Researcher: The surface in question is a mostly helical patch on bacterial glutamyl-tRNA amidotransferase, where hydrophobic side chains lie among charged and polar ones. The design meant to cover it is a 65-residue minibinder.

Target sequence: MVVPETATMSLKQKITDDMKAAMRSGDTKQRDTIRLLQAAIKQREVDERIVLDDAAVIAVIEKMLKQRRDSIAQYEAALRNDLADKEKDEVAILSAYMPQALNDAEIDTLIAEAISATGAKNMQDMGKVMALLKSRLAGRADMAKVSILIKEKISA

Starting binder: MISFEDYSDMTKEELIDYFEGIIKEYERELPRLKFKGGAAAGKEYKSTLKRYERVKNALEEVEKQ

What kind of evidence do we have?

Modeller: Every structure and outcome here is computed by a structure prediction model, and no binding has been measured.

Researcher: The first step is Lys36His, in the binder's first helix. Does it weaken the interaction?

Modeller: No, the predicted interaction is essentially unaffected, so the starting design stays. Neither version settles into a reliable position on the target, which leaves no contacts to compare.

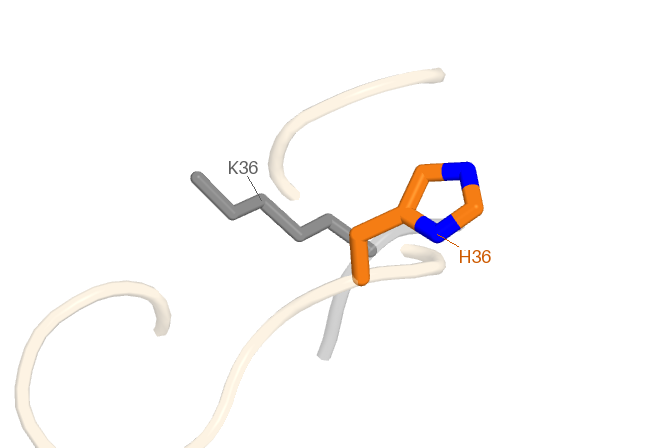
Lys36His, with the old binder laid onto the new pose: the old side chain is gray and the new one orange, while target residues, blue in other close-ups, are too distant to draw. The close-ups each come from a single predicted structure, whose polar contacts are dashed; a bond that most other predictions lack is treated as absent in the text.

Researcher: Does Gly21Ala, in the same helix, make a better binder?

Modeller: Yes, a far better one in the prediction, and it becomes the best design so far. The binder now has a defined position, with its new methyl group against target Arg35 and Leu36. Alanine favors a helix more than glycine does, so it may steady the backbone as well as fill space.

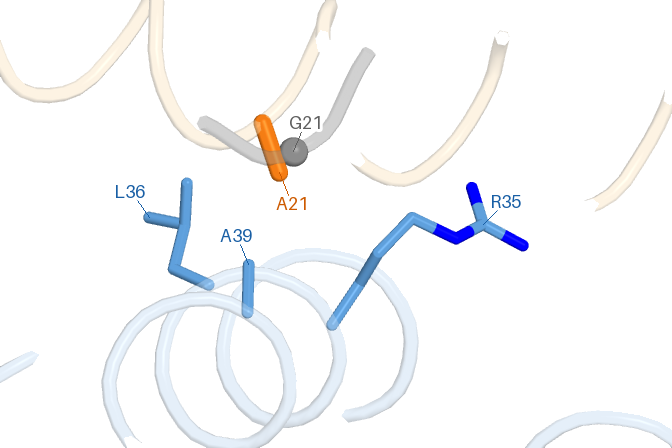
Gly21Ala, with target Arg35, Leu36 and Ala39.

Researcher: Does Arg28Lys, two turns along, improve affinity?

Modeller: No, predicted affinity drops. Lysine keeps the salt bridges to target Glu87 and Glu90. It also stays near the positive charge of target Arg68, but loses arginine's packing against that residue. Charge alone seems insufficient here.

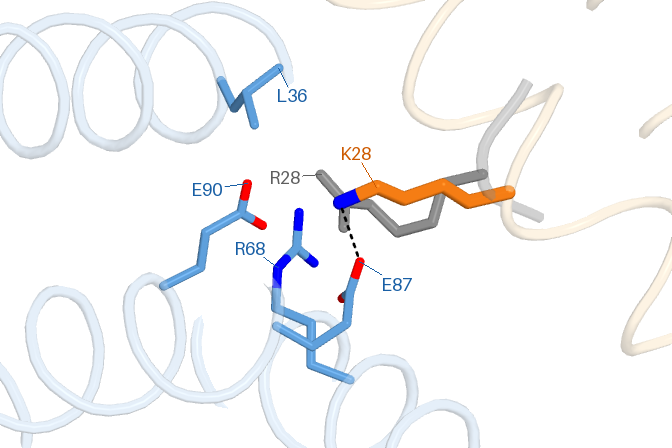
Arg28Lys, with target Leu36, Arg68, Glu87 and Glu90.

Researcher: Where does Ala21Leu stand relative to the best design so far?

Modeller: Far behind in predicted binding, so alanine stays. Leucine meets target Asp32 instead of Arg35 and Leu36. Binder Asp6, Tyr7 and Asp9 lose contacts, while new salt bridges form to target Lys63. This suggests that the larger side chain does not fit and displaces the binder.

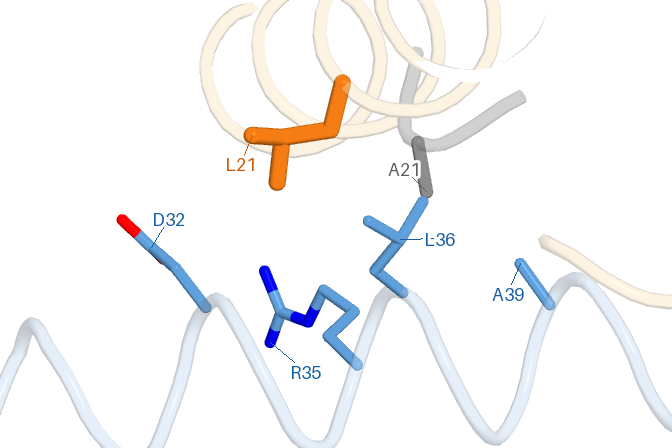
Ala21Leu, with target Asp32, Arg35, Leu36 and Ala39.

Researcher: How does Ile22Leu, next door, affect the favorability of binding?

Modeller: It goes up in the model, and the mutation is carried forward. Both isomers rest against target Ala39 and Gln43, but binder Arg32 gains packing with target Gln67 and Ser71. Leucine branches farther from the backbone, which may let the helix sit better.

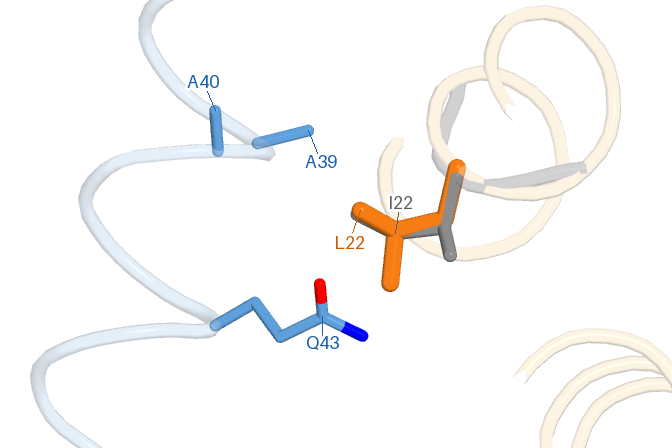
Ile22Leu, with target Ala39, Ala40 and Gln43.

Researcher: Does Ile2Phe, in the binder's opening loop, weaken the interaction?

Modeller: Yes, it is predicted to weaken it. Neither side chain makes lasting contact with the target. Binder Arg28 loses its packing against target Glu87, but the contacts do not explain how that follows.

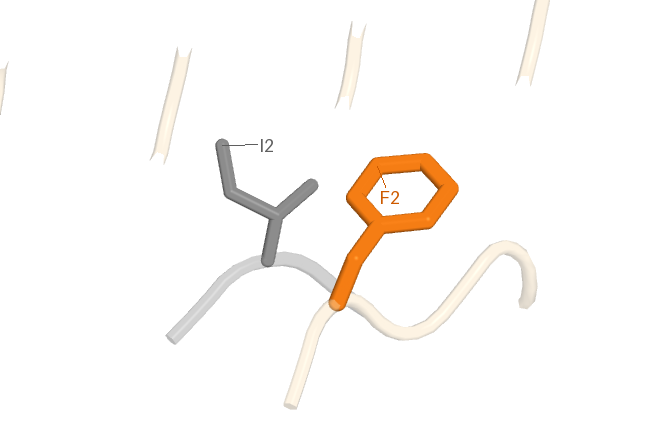
Ile2Phe, with no target residue near enough to draw.

Researcher: Is the Arg28Ile version a better binder than the best design so far?

Modeller: No, it is modelled as a much poorer one. Short, uncharged isoleucine gives up the salt bridges to target Glu87 and Glu90 and only grazes target Ser71. Binder Ala21 also loses its contact with target Arg35.

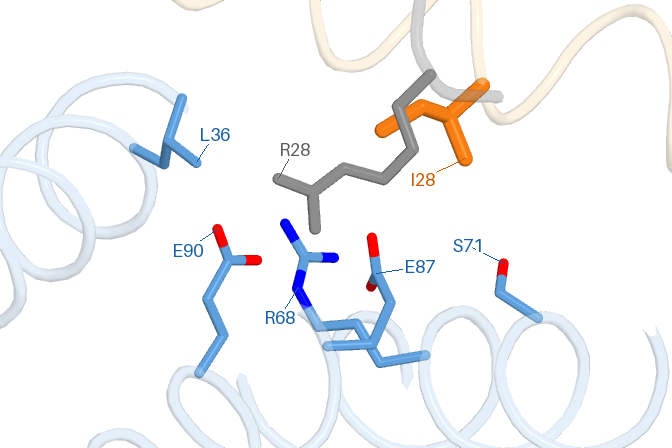
Arg28Ile, with target Arg68, Ser71, Glu87 and Glu90.

Researcher: Do Asp6Leu, in the loop, and Arg28His together improve affinity?

Modeller: No, predicted affinity drops sharply. Binder Leu6 still lies against target Val46 but cannot keep aspartate's salt bridge to target Arg49. Binder His28 hydrogen-bonds to target Glu87 in place of arginine's salt bridges. Both mutations remove charge pairing, and their shares of the loss cannot be separated.

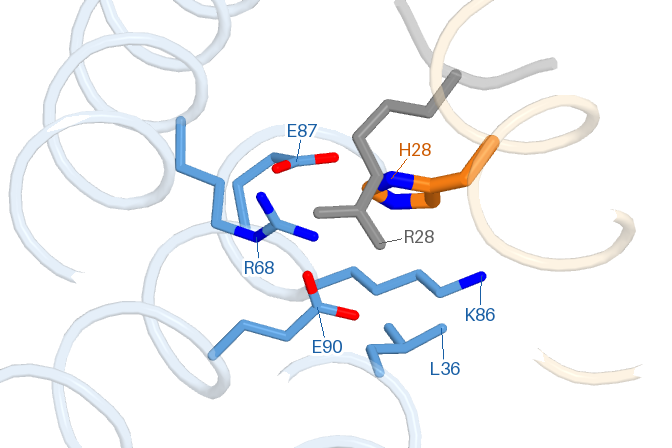
Arg28His, with target Arg68, Lys86, Glu87 and Glu90.

Researcher: Where does the helix pair Arg28Met and Arg32Tyr stand?

Modeller: Far behind the best design so far, by prediction. Methionine lies against target Arg68 and Glu87 but forms no salt bridges. Tyrosine reduces the salt bridge with target Asp70 to a hydrogen bond, and the backbone hydrogen bond to target Gln74 disappears. Neutral replacements appear to serve these acidic partners poorly, though neither is isolated here.

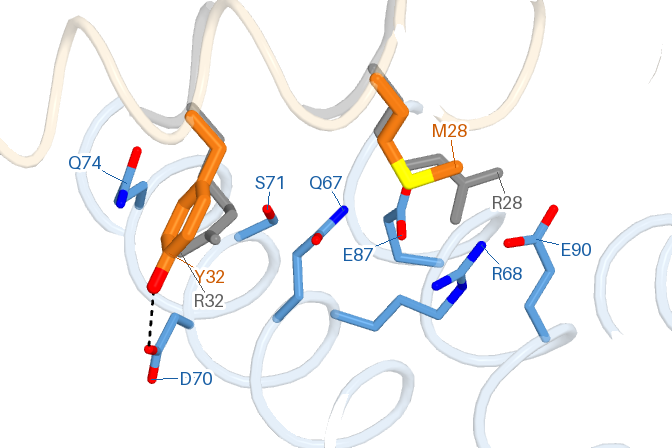
Arg32Tyr and Arg28Met, with target Gln67, Arg68, Asp70, Gln74, Glu87 and Glu90.

Researcher: How do Glu25Asp and Glu29Asp, both in that helix, affect the favorability of binding?

Modeller: It falls steeply in the model. Binder Asp25 keeps the salt bridge to target Arg68 and adds contact with target Leu36. Binder Asp29, however, hardly reaches target Gln67, where glutamate rests, and binder Arg32 loses its packing there too. The charges are unchanged, so length may matter, as may aspartate's lower liking for helices.

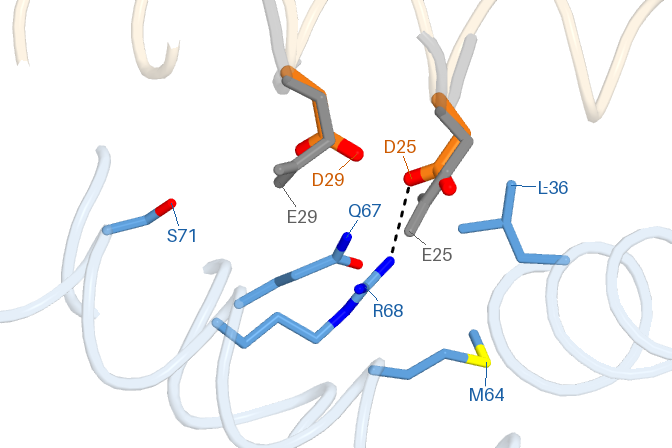
Glu25Asp and Glu29Asp, with target Leu36, Met64, Gln67 and Arg68.

Researcher: Does Arg28Asp weaken the interaction?

Modeller: Yes, the predicted interaction weakens. Aspartate makes no stable contact, as one might expect of a negative charge near target Glu87 and Glu90. Binder Asp17 and Glu20 gain salt bridges to target Arg35, which may be why this costs less than isoleucine does.

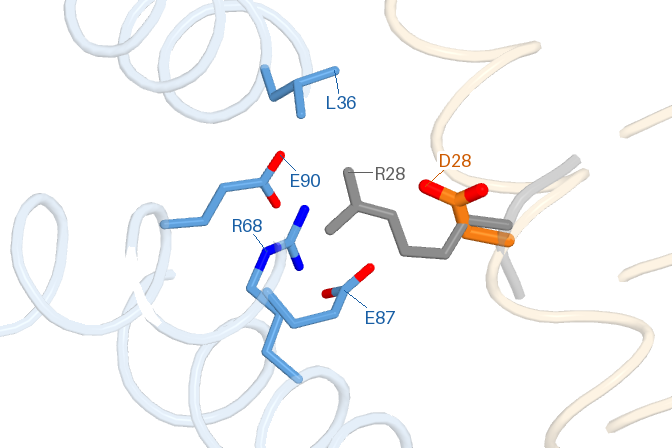
Arg28Asp, with target Leu36, Arg68, Glu87 and Glu90.

Researcher: Do Asp17Tyr and Phe35Met, far apart on the first helix, make a better binder?

Modeller: No, a much poorer one is predicted. Tyrosine settles against target Arg35, which aspartate only brushes, but methionine loses phenylalanine's contact with target Gln74. The missing ring could contribute, although either mutation might be costly.

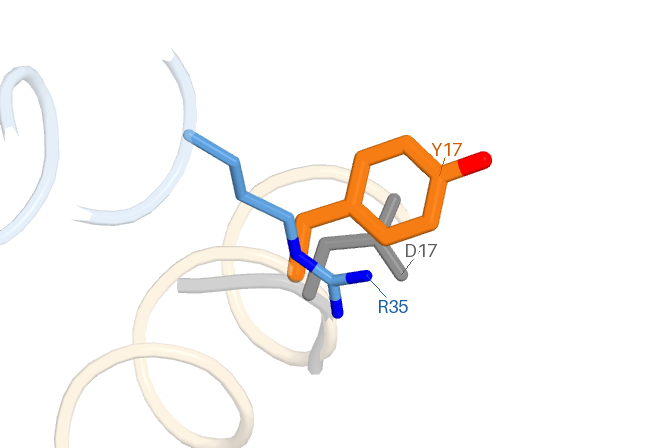
Asp17Tyr, with target Arg35.

Researcher: Does Phe35Leu alone improve affinity?

Modeller: No, computed affinity drops. Leucine is hydrophobic too, yet it scarcely meets target Gln74. Since methionine also loses that contact, the reach and flat face of the ring probably matter.

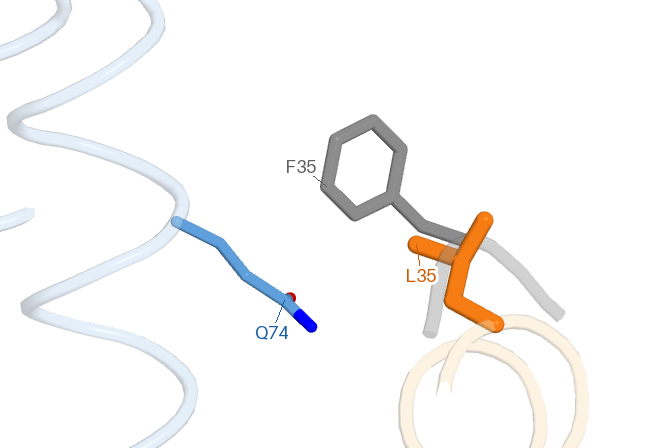
Phe35Leu, with target Gln74.

Researcher: Where does Leu22Ile with Lys36Tyr stand?

Modeller: Far behind the best design so far in predicted binding. Isoleucine still meets target Ala39 and Gln43, but it undoes an earlier gain. Tyrosine leans on target Gln74 and gives up lysine's salt bridge to target Asp70, while binder Arg32 loses packing with target Gln67 and Asp70. The reversal plausibly accounts for part of the loss.

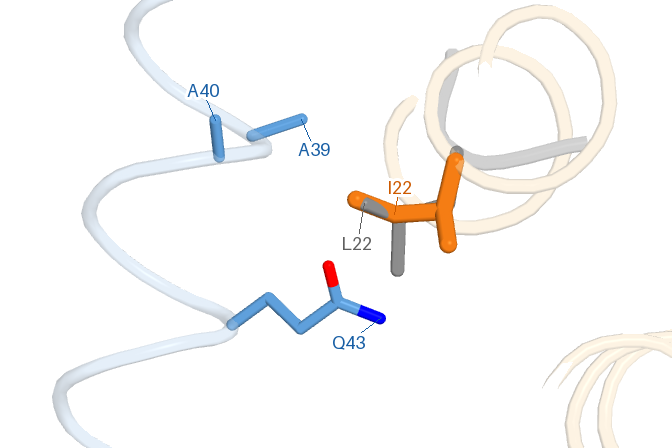
Leu22Ile, with target Ala39, Ala40 and Gln43.

Researcher: How do Tyr18His and Pro31Ile, both in the first helix, affect the favorability of binding?

Modeller: It goes up in the prediction, and both join the best design so far. Histidine keeps tyrosine's contacts with target Ala39 and Lys42, and adds packing and a hydrogen bond with target Gln43. Isoleucine only skims target Gln74 and Tyr75, but it replaces a proline that makes no stable contact and may strain the helix. Binder Tyr7 and Glu29 gain hydrogen bonds, while binder Tyr26 loses one and binder Arg51 loses a salt bridge. Either mutation, or both, could supply the gain.

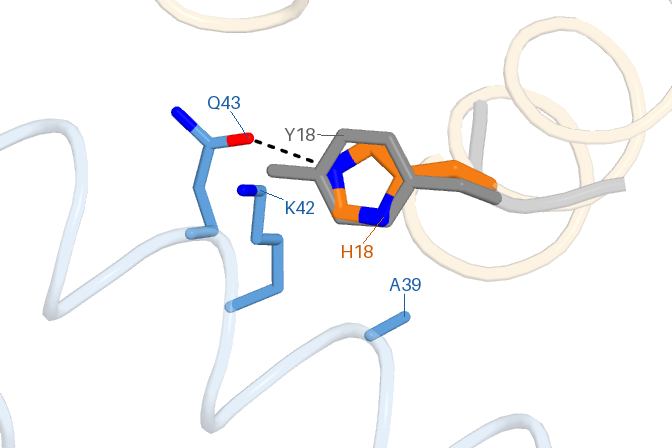
Tyr18His, with target Ala39, Lys42 and Gln43.

Researcher: Does Met10Glu, in the loop, together with Arg28Lys weaken the interaction?

Modeller: Yes, greatly, according to the model. Glutamate loses methionine's faint contact with target Lys42, and binder Asp9 loses its salt bridge to that residue. Binder Lys28 again keeps arginine's salt bridges without its packing. Lysine alone is unfavorable in an earlier step, and the loop mutation may add to that.

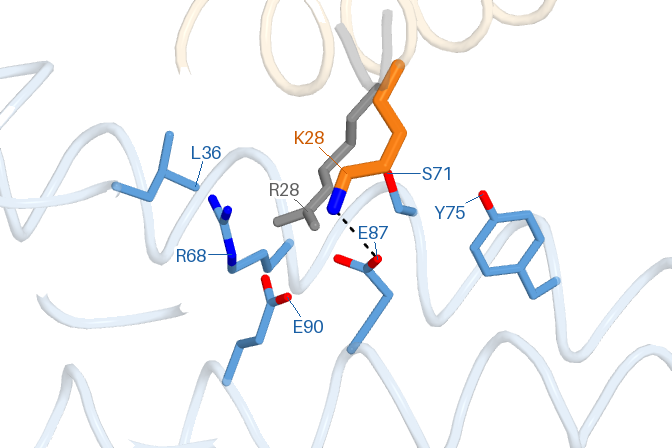
Arg28Lys, with target Arg68, Tyr75, Glu87 and Glu90.

Researcher: Is the version with Asp6Ile and Arg32Gln a better binder?

Modeller: No, it is expected to bind far more poorly. Isoleucine keeps contact with target Val46 but loses the salt bridge to target Arg49. Glutamine hydrogen-bonds to target Ser71 and the backbone of target Gln67, but loses the salt bridge to target Asp70. Binder Glu29 also lets go of target Gln67. The new hydrogen bonds apparently do not cover these losses.

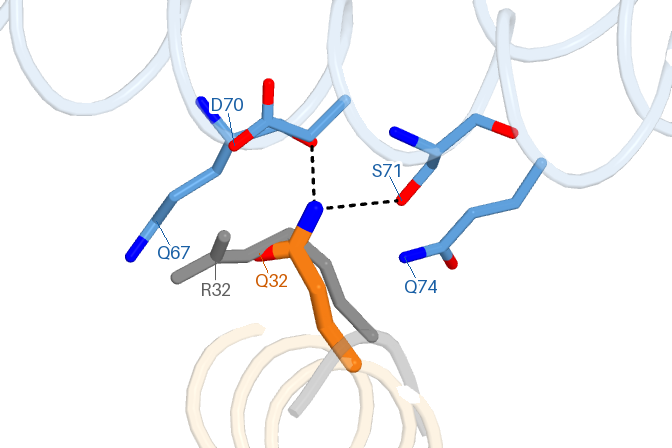
Arg32Gln, with target Gln67, Asp70, Ser71 and Gln74.

Researcher: Does the loop mutation Tyr7Glu improve affinity?

Modeller: No, predicted affinity drops. Tyrosine lies against target Lys42 and Val46 and hydrogen-bonds to target Gln43. Glutamate trades all that for a salt bridge to target Lys42, while binder Asp9 loses its own. The loop seems merely to swap charge partners while giving up packing.

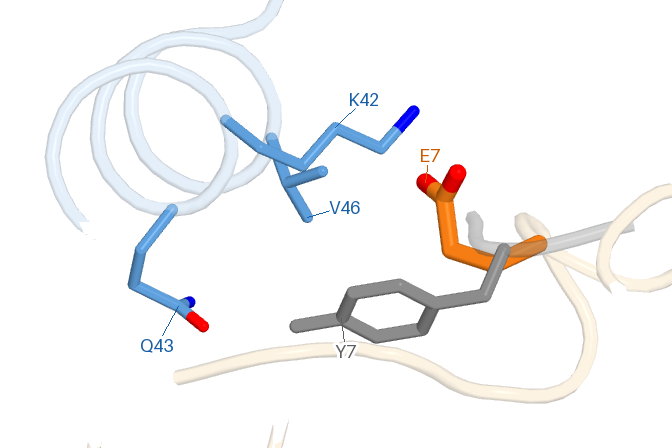
Tyr7Glu, with target Lys42, Gln43 and Val46.

Researcher: Where does Lys24Ile, in the first helix, stand?

Modeller: Level with the best design so far in predicted binding, and it is not kept. Isoleucine sits against target Leu36, which lysine hardly reaches, and binder Glu20 gains a salt bridge to target Arg35. However, binder Ala21 and Arg28 lose packing, so the gains and losses may cancel.

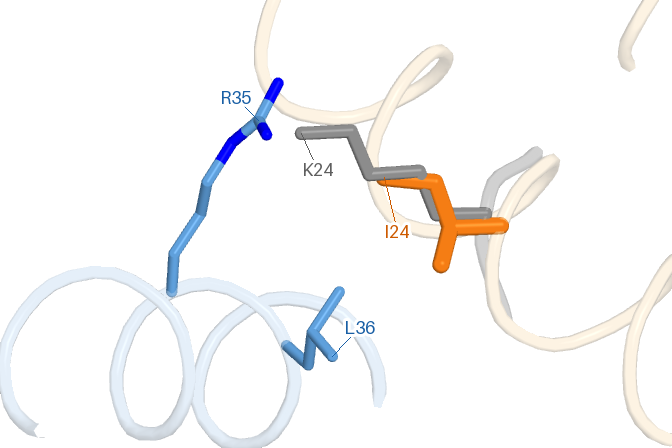
Lys24Ile, with target Arg35 and Leu36.

Researcher: Which design is best overall?

Modeller: The one carrying Gly21Ala, Ile22Leu, Tyr18His and Pro31Ile. It is predicted to bind far better than the start, with a confidently modelled interface.

Its sequence is: MISFEDYSDMTKEELIDHFEALIKEYERELIRLKFKGGAAAGKEYKSTLKRYERVKNALEEVEKQ

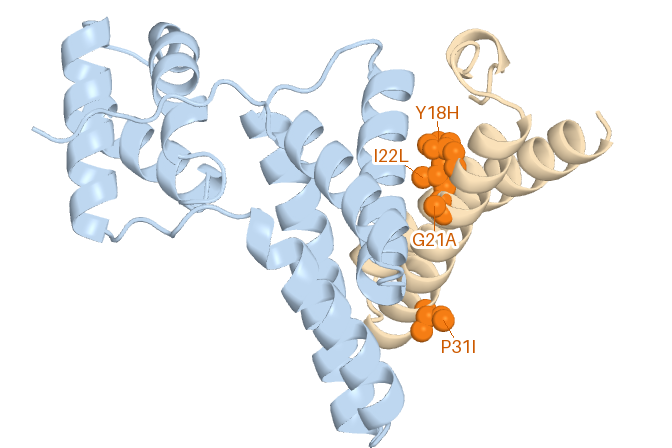
The final complex, with the target pale blue, the binder pale orange and side chains that differ from the start as orange spheres.

Researcher: What does this target want from a binder?

Modeller: The predictions favor a helix fitted closely to the target. Binder position 21 suits alanine, rather than glycine or bulky leucine, against target Arg35 and Leu36. Position 22 suits leucine against target Ala39 and Gln43. Binder His18 and Ile31 are favored as a pair.

Farther along, they favor long, charged side chains. The clearest case is binder Arg28, facing target Glu87 and Glu90, where even lysine falls short. Binder Arg32 pairs with target Asp70, binder Glu25 with target Arg68, and binder Glu29 with target Gln67, though the support for these comes from double mutations. In the loop, binder Asp6 and Asp9 meet target Arg49 and Lys42 respectively.

Aromatic rings are favored at both ends, with binder Tyr7 on target Lys42 and Val46, and binder Phe35 on target Gln74. The predictions argue against removing those rings, crowding position 21, or shortening or neutralizing the charged side chains that span the interface.